# Minibinder variants against a Hyphomicrobiales lytic transglycosylase

The target was the protein annotated as lytic transglycosylase catalytic, from Hyphomicrobiales.

Target sequence: MFFKPGLFGVAFAVLSASITHADPLMSEGQKVLACIEASAEIHHLPSGLLLTLLRVEAGELGKVSQNKNRTVDIGPMQINDSWVHKIARHWGASDAETYRALRDNFCANVAGGGWILRQTLDEAKGDIWEGVALYHSHTPVHKVRYLHQVLHHLHALQKEAQVSSRNSGS

Starting binder: MTEKEKFAAAAKPFLMSISFSEDSAEALIAYMADDDRDDEGSDMTPEEFLEAMYLLWQMWERHQ

Computed backbone of the complex, before any changes:
């Protein structure tokens, strides 16, 4: 019993194990959906919202993006490394283990991103608009720009779903 | 009215009807009126933008 009190450490381990052992025939999109659905369930978030944020952030496994302030953004959800220590404490892991998991493990990255989004939504007291914007920035102009990008990608996903539905019905 | 003015006039009452705070609605409307901004998605019509906002709101409300 080496995790900190609470269910998060158990949930993280289960989420990571489930996704890491996914069927090798799963498409990249099916793996993304499985990770998103699991993170959404754990953090009480709409899975479509996490999918949208993944589209906005446009990251990928192993991607580390340099920022002007010498921080980096990590992996599929481009998690800023300023979050690594907080995530590590929440997971009951070292900062180094957490950094590597966020960079190299898709489930871990989406679990971390989902946790961050839960934190910003709670900071915003359930204001979905403020909470989503805070995932990206506490700077007002950056928050509004981000929200606009989120809505653009949500619109694109809606169109993609409508095309798939028509093709299925034919 | 310009397309930006049409967007602003329709957007604020709609945003507040889906529980968007007045401050957040005004900030978004001001952002959309700023001709110097450079962003992805500036090609959405006002209707497409409001539709996407309604979708996000519906996803959130269904989940609460």
């Amino acid at each position: 019993m080496f995790f900190k009190p609470g269910l998060f450490g158990v949930a993280f381990a289960v989420l990571s194990a489930s996704i890491t052992h996914a069927d090798p025939l799963m498409s990249e999109g099916q793996k993304v959906l499985a990770c998103i659905e699991a993170s959404a369930e754990i953090h009480h978030l709409p899975s479509g919202l996490l999918l949208t944020l993944l589209r906005v952030e446009a990251g990928e496994l192993g991607k580390v993006s340099q920022n002007k302030n010498r921080t980096v953004d990590i992996g599929p959800m481009q998690i800023n490394d300023s979050w690594v220590h907080k995530i590590a404490r929440h997971w009951g892991a070292s900062d180094a283990e957490t950094y590597r998991a966020l960079r190299d493990n898709f489930c871990a990255n989406v679990a971390g991103g989902g946790w961050i989004l839960r934190q910003t939504l709670d900071e915003a007291k359930g204001d979905i608009w403020e909470g989503v914007a805070l995932y990206h920035s506490h700077t007002p102009v950056h928050k509004v720009r981000y929200l606009h990008q989120v809505l653009h990608h949500l619109h694109a996903l809606q169109k993609e779903a409508q095309v798939s539905s028509r093709n299925s019905g034919s | 009215m310009t397309e930006k003015e049409k967007f602003a006039a329709a957007a604020k009452p709609f945003l507040m009807s889906i529980s968007f705070s007045e401050d957040s609605a005004e900030a978004l409307i001001a952002y959309m009126a700023d001709d110097d901004r450079d962003d992805e998605g500036s090609d959405m019509t006002p209707e497409e933008f409001l539709e996407a906002m309604y979708l996000l709101w519906q996803m959130w409300e269904r989940h609460q």

All structures and binding effects here came from computation rather than from experiments.

## Helix 2, helix 3 and the loop between them

The first step combined binder mutations M32L and H63Y, and the predicted effect was neutral. Met32 in helix 2 had rested against target His148, which leucine only grazed. In helix 3, Tyr63 did what histidine had done, contacting target His44, Leu45 and Pro46 and hydrogen bonding to the Leu45 backbone. The starting design remained the parent sequence.

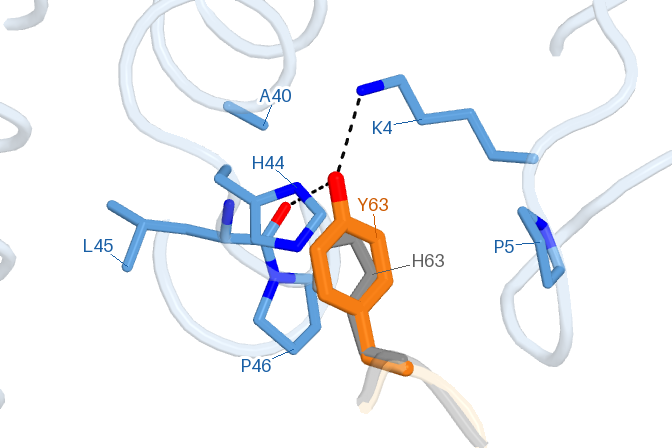
H63Y is shown near target His44, Leu45 and Pro46, with the old side chain gray, the new one orange and target residues blue. Dashes in these pictures mark polar contacts in a single prediction; the text goes by what most predictions agree on, which may be fewer bonds.

D39Q alone left the modelled interaction about as strong as before. The binder's loop residue Asp39 had hydrogen bonded to target His148, whereas glutamine found no lasting partner. Binder Glu40 meanwhile lost contact with target His152 and gained a hydrogen bond to target Gln149, which may have compensated.

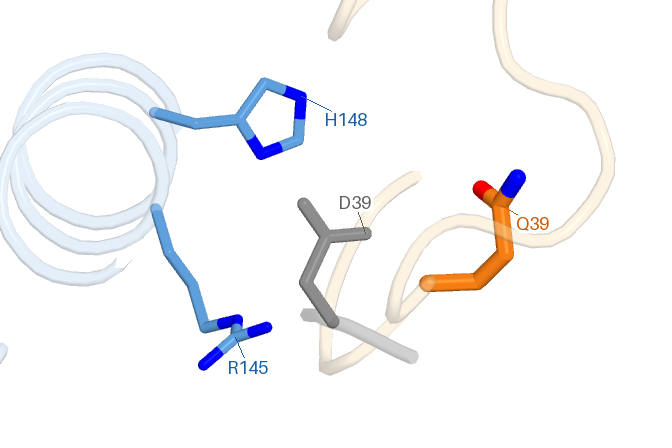
D39Q is shown beside target Arg145 and His148.

The next step paired F49Y with A52Y, and the predicted effect was negative. In binder helix 3, Phe49 had contacted target His148 and Leu151, and Ala52 had also met Leu151. The mutant could not be placed reliably on the target, so its contacts were unknown. Crowding by a large ring in place of alanine's methyl group was plausible, but either mutation could have been responsible.

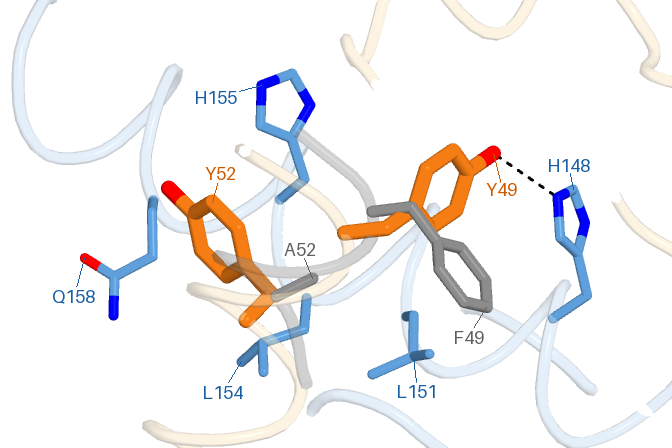
A52Y and F49Y are shown with target His148, Leu151, Leu154 and His155.

D39Q with E40S came out level with the parent sequence by the score. Binder Asp39 had hydrogen bonded to target His148, while Glu40 had touched target His152 and His153 and hydrogen bonded to the latter. Neither replacement held a contact, and binder Leu28 lost target Val144. The polar bonds from this loop apparently contributed little, perhaps because water competes well for such groups.

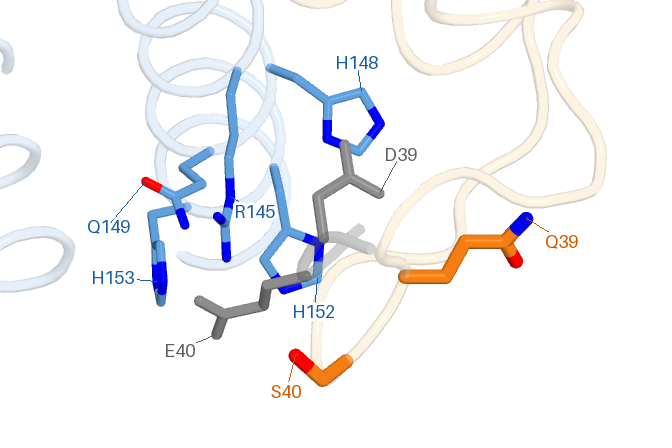
E40S and D39Q are shown near target His148, Gln149, His152 and His153.

## The surfaces facing target Trp129 and His148

With I18V and D39F, the modelled interaction was essentially unchanged. Valine in binder helix 1 kept isoleucine's contact with target Trp129. Binder Phe39 exchanged aspartate's hydrogen bond for packing against target Arg145 and His148, and binder Leu56 picked up target Ile128. Position 39 thus seemed to accept very different chemistries.

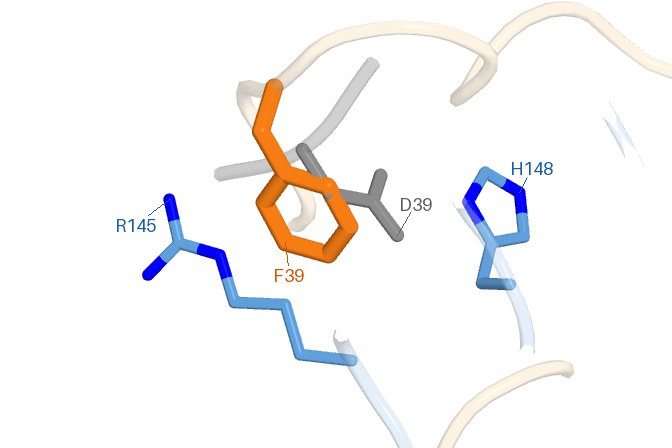
D39F is shown next to target Arg145 and His148.

M44T together with A52Y was inferior by the score. Binder Met44 had lain against target His152 and His155, and binder Ala52 against target Leu151, but the mutant gave no trustworthy complex to compare. Both variants carrying Tyr52 had now fared worse, which suggested limited room there, although A52Y was never isolated.

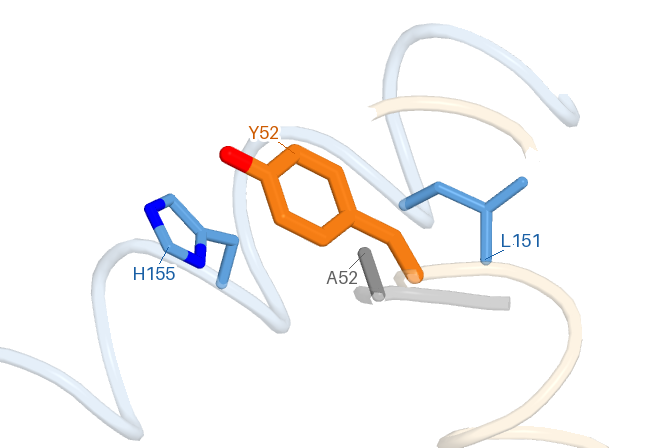
A52Y is shown with target Leu151 and His155.

For I18L, the predicted effect was neutral. Leucine preserved the hydrophobic contact with target Trp129 and added a hydrogen bond to it through the binder backbone, while binder Glu40 lost its contact with target His152. Similar aliphatic side chains appeared interchangeable beside this indole ring. The parent sequence was still the starting design.

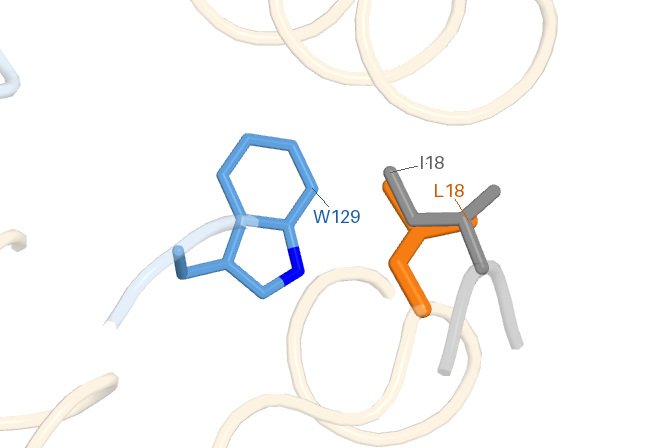
I18L is shown beside target Trp129.

When M32I and F49T were made together, the modelled interaction got stronger, and both entered the parent sequence. Binder Ile32 maintained methionine's contact with target His148. Binder Phe49 had reached target His148 and Leu151, whereas threonine only brushed Leu151. The binder also lost the contacts of Leu28 with target Val144 and Leu56 with target Leu151. These losses did not explain the gain, and neither mutation could be credited separately.

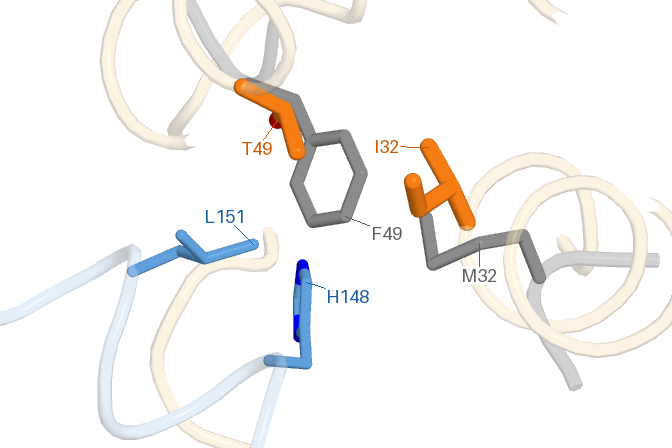
F49T and M32I are shown with target His148 and Leu151.

The step combining E40Y and M44F had a positive predicted effect, and both mutations were carried forward. Binder Glu40 had contacted target His152 and hydrogen bonded to His153 and, through its own backbone, to His148. Tyrosine made no persistent contact. Binder Phe44 covered the same target residues as methionine had, namely His148, Leu151, His152 and His155. Elsewhere, binder Trp57 gained target Ile128 and binder Met59 lost target Leu154. An aromatic ring can suit a histidine-rich surface, but the contacts left the source of the gain unclear.

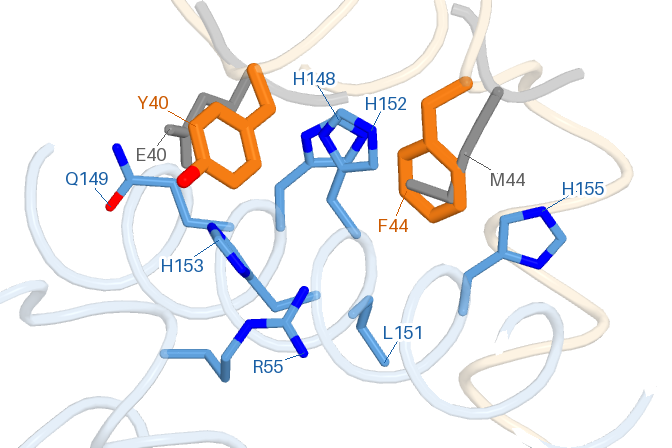
M44F and E40Y are shown among target His148, Leu151, His152, His153 and His155.

F20L was superior by the score and joined the parent sequence. Phenylalanine in this binder loop had touched target Trp129 and Leu147, while leucine touched only Trp129. As the sole mutation, it accounted for the improvement despite the lost contact. A smaller aliphatic side chain may have fitted more comfortably against the tryptophan.

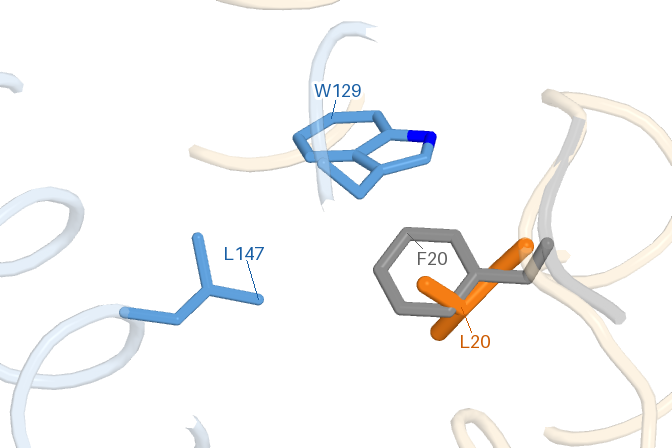
F20L is shown near target Trp129 and Leu147.

S19G plus F44M made no appreciable difference to the modelled interaction and was not kept. Binder Gly19, like serine, only skimmed target Asp127 and Trp129, and Met44 retained phenylalanine's partners. Binder Tyr40 gained target Gln149, binder Ser42 touched and hydrogen bonded to target His152, and binder Ile32 lost target His148. The tolerated return to methionine argued against a need for a ring at position 44.

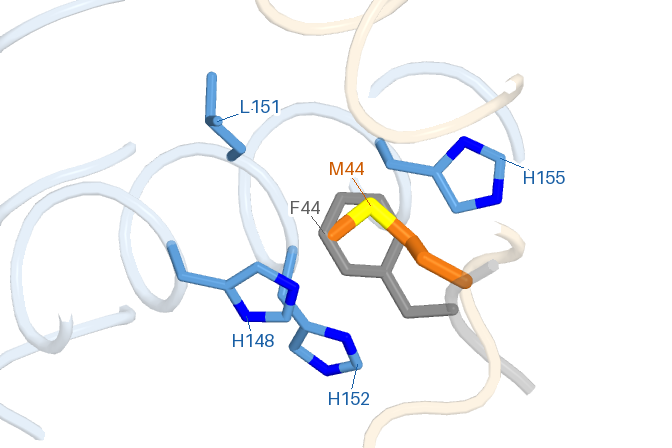
F44M is shown with target His148, Leu151, His152 and His155.

With M53A the modelled interaction got stronger, and this variant became the parent sequence. Alanine in binder helix 3 still reached target Trp129 and Leu151, as methionine had. Hydrogen bonds appeared from binder Ser19 to target Trp129 and from binder Asp39 to target His148, and that histidine now met binder Leu28 instead of Ile32. Removing bulk may have let the surrounding surfaces settle together.

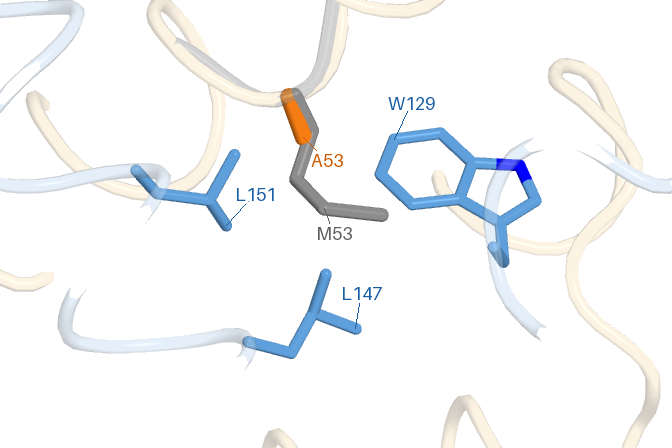
M53A is shown beside target Trp129, Leu147 and Leu151.

Y31W tied with the parent sequence by the score. Tyr31 in binder helix 2 had spanned target Val144, Arg145 and His148. Tryptophan kept Arg145 and His148 but lost Val144, so the larger ring brought no evident advantage, and tyrosine stayed.

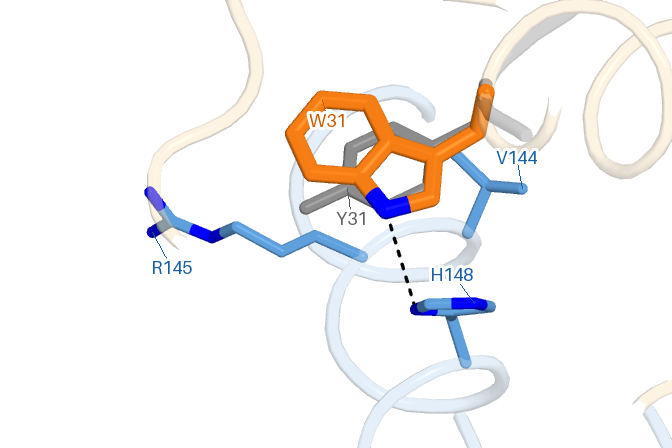
Y31W is shown with target Val144, Arg145 and His148.

The predicted effect of F44S was neutral, and it was not adopted. Serine replaced phenylalanine's broad contact across target His148, Leu151, His152 and His155 with a hydrogen bond to His152. Binder Thr49 and Ala52 gained target Leu151 and His155, respectively, while binder Leu56 lost target Leu154. The new bond and these shifts in helix 3 may have made up for the missing ring.

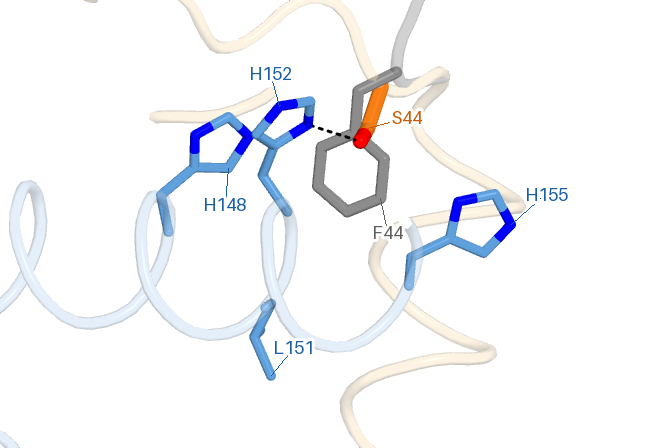
F44S is shown among target His148, Leu151, His152 and His155.

## The end of helix 3 and the other binder helices

After W57I and W60F, the modelled interaction got weaker. Binder Trp57 had only grazed target Trp129, and isoleucine contacted both Ile128 and Trp129. Binder Phe60 kept tryptophan's contacts with target Pro46, Leu121 and Ile128 and added Leu49, but lost the hydrogen bond to the backbone of target Gly126. Binder Met59 gained target Leu154, while binder Ser19 lost its bond to target Trp129 and binder Leu56 lost target Ile128. Phenylalanine's lack of an indole NH was a plausible cause, though the two mutations were not separated.

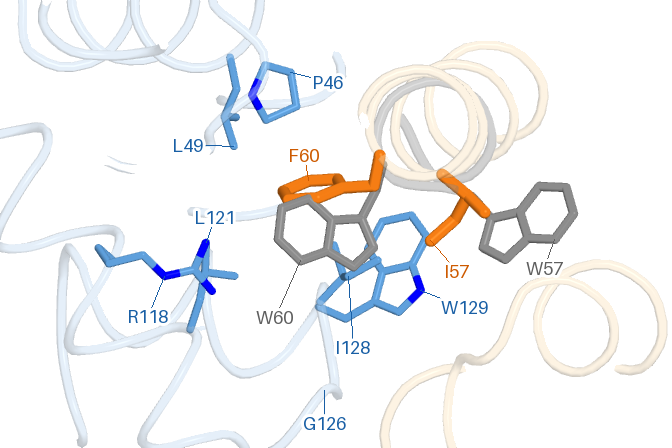
W60F and W57I are shown with target Pro46, Leu49, Leu121, Gly126, Ile128 and Trp129.

Y31L was neither superior nor inferior by the score, so the parent sequence stood. Leucine held tyrosine's contacts with target Arg145 and His148 but not Val144. Binder Asp39 lost its hydrogen bond to target His148, while binder Ile32 and Tyr40 moved against that histidine and Tyr40 also reached target His152. Position 31 apparently did not require an aromatic ring.

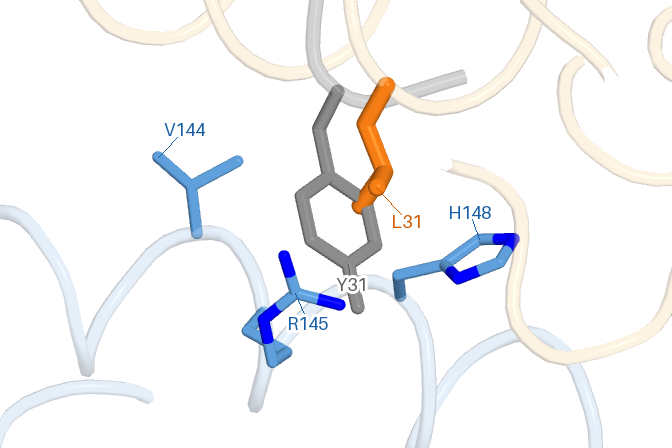
Y31L is shown beside target Val144, Arg145 and His148.

I18W combined with M59V had a strongly negative predicted effect. Binder Ile18 had lain against target Trp129 and hydrogen bonded to it through the backbone, while binder Met59 had contacted target Pro46, Gly48 and Leu49. No dependable binding arrangement emerged for the mutant. Tryptophan may have been too bulky where valine and leucine had fitted. Alternatively, valine at position 59 may have lacked methionine's reach and its preference for helices.

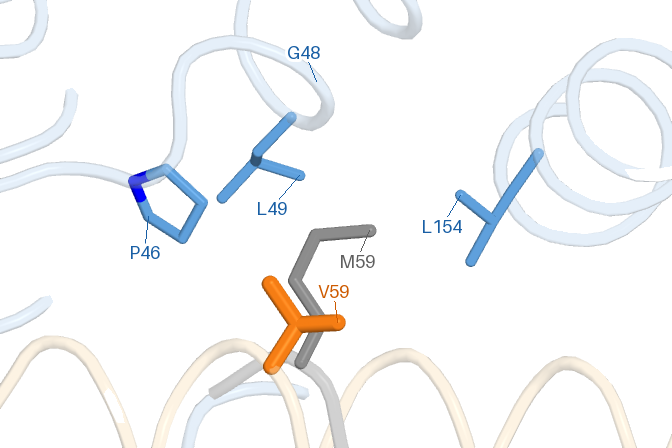
M59V is shown near target Pro46, Gly48, Leu49 and Leu154.

## The whole interface

The best design overall was the one produced by the M53A step, carrying F20L, M32I, E40Y, M44F, F49T and M53A. It was far superior to the start by the score, and its interface was predicted with confidence.

Final binder: MTEKEKFAAAAKPFLMSISLSEDSAEALIAYIADDDRDDYGSDFTPEETLEAAYLLWQMWERHQ

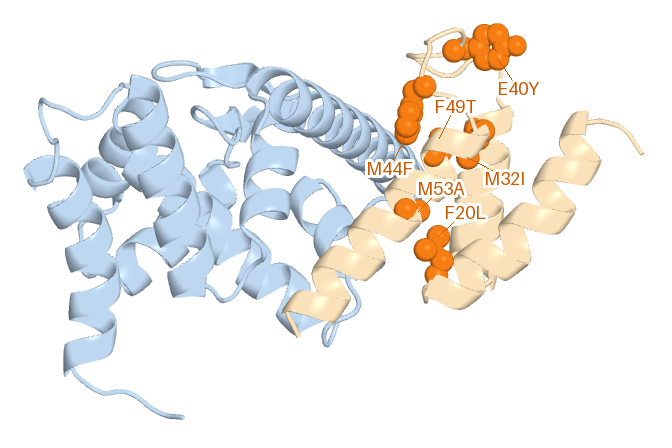
The final complex is shown with the target pale blue, the binder pale orange and the side chains that differ from the start as orange spheres.

Around target Trp129, the predictions favored modestly sized nonpolar side chains on the binder: isoleucine, valine or leucine at 18, leucine over phenylalanine at 20, and alanine over methionine at 53. The last two preferences had the cleanest support, since each came from a single mutation.

Binder helix 3 carried much of the modelled interface. Ala52, Ala53 and Leu56 met target Leu151, and binder Leu55 met target Leu154 and Gln158. Binder Met59, Trp60 and His63 gathered around target Pro46, with Trp60 and His63 hydrogen bonding to the target backbone at Gly126 and Leu45, respectively. The favored pattern was small residues at 52 and 53, followed by longer hydrophobic ones and then rings able to hydrogen bond.

The predictions were more permissive along target His148 and His152. Binder position 31 accepted tyrosine, tryptophan or leucine, and loop positions 39, 40 and 44 took both polar and aromatic residues. Ile32 with Thr49, and Tyr40 with Phe44, were favored as pairs, with no individual credit established.

The combinations to avoid were those containing A52Y, W57I with W60F, and above all I18W with M59V. Overall, the predictions favored restraint in side-chain size near target Trp129 and Leu151, with the contacts at the end of binder helix 3 left intact.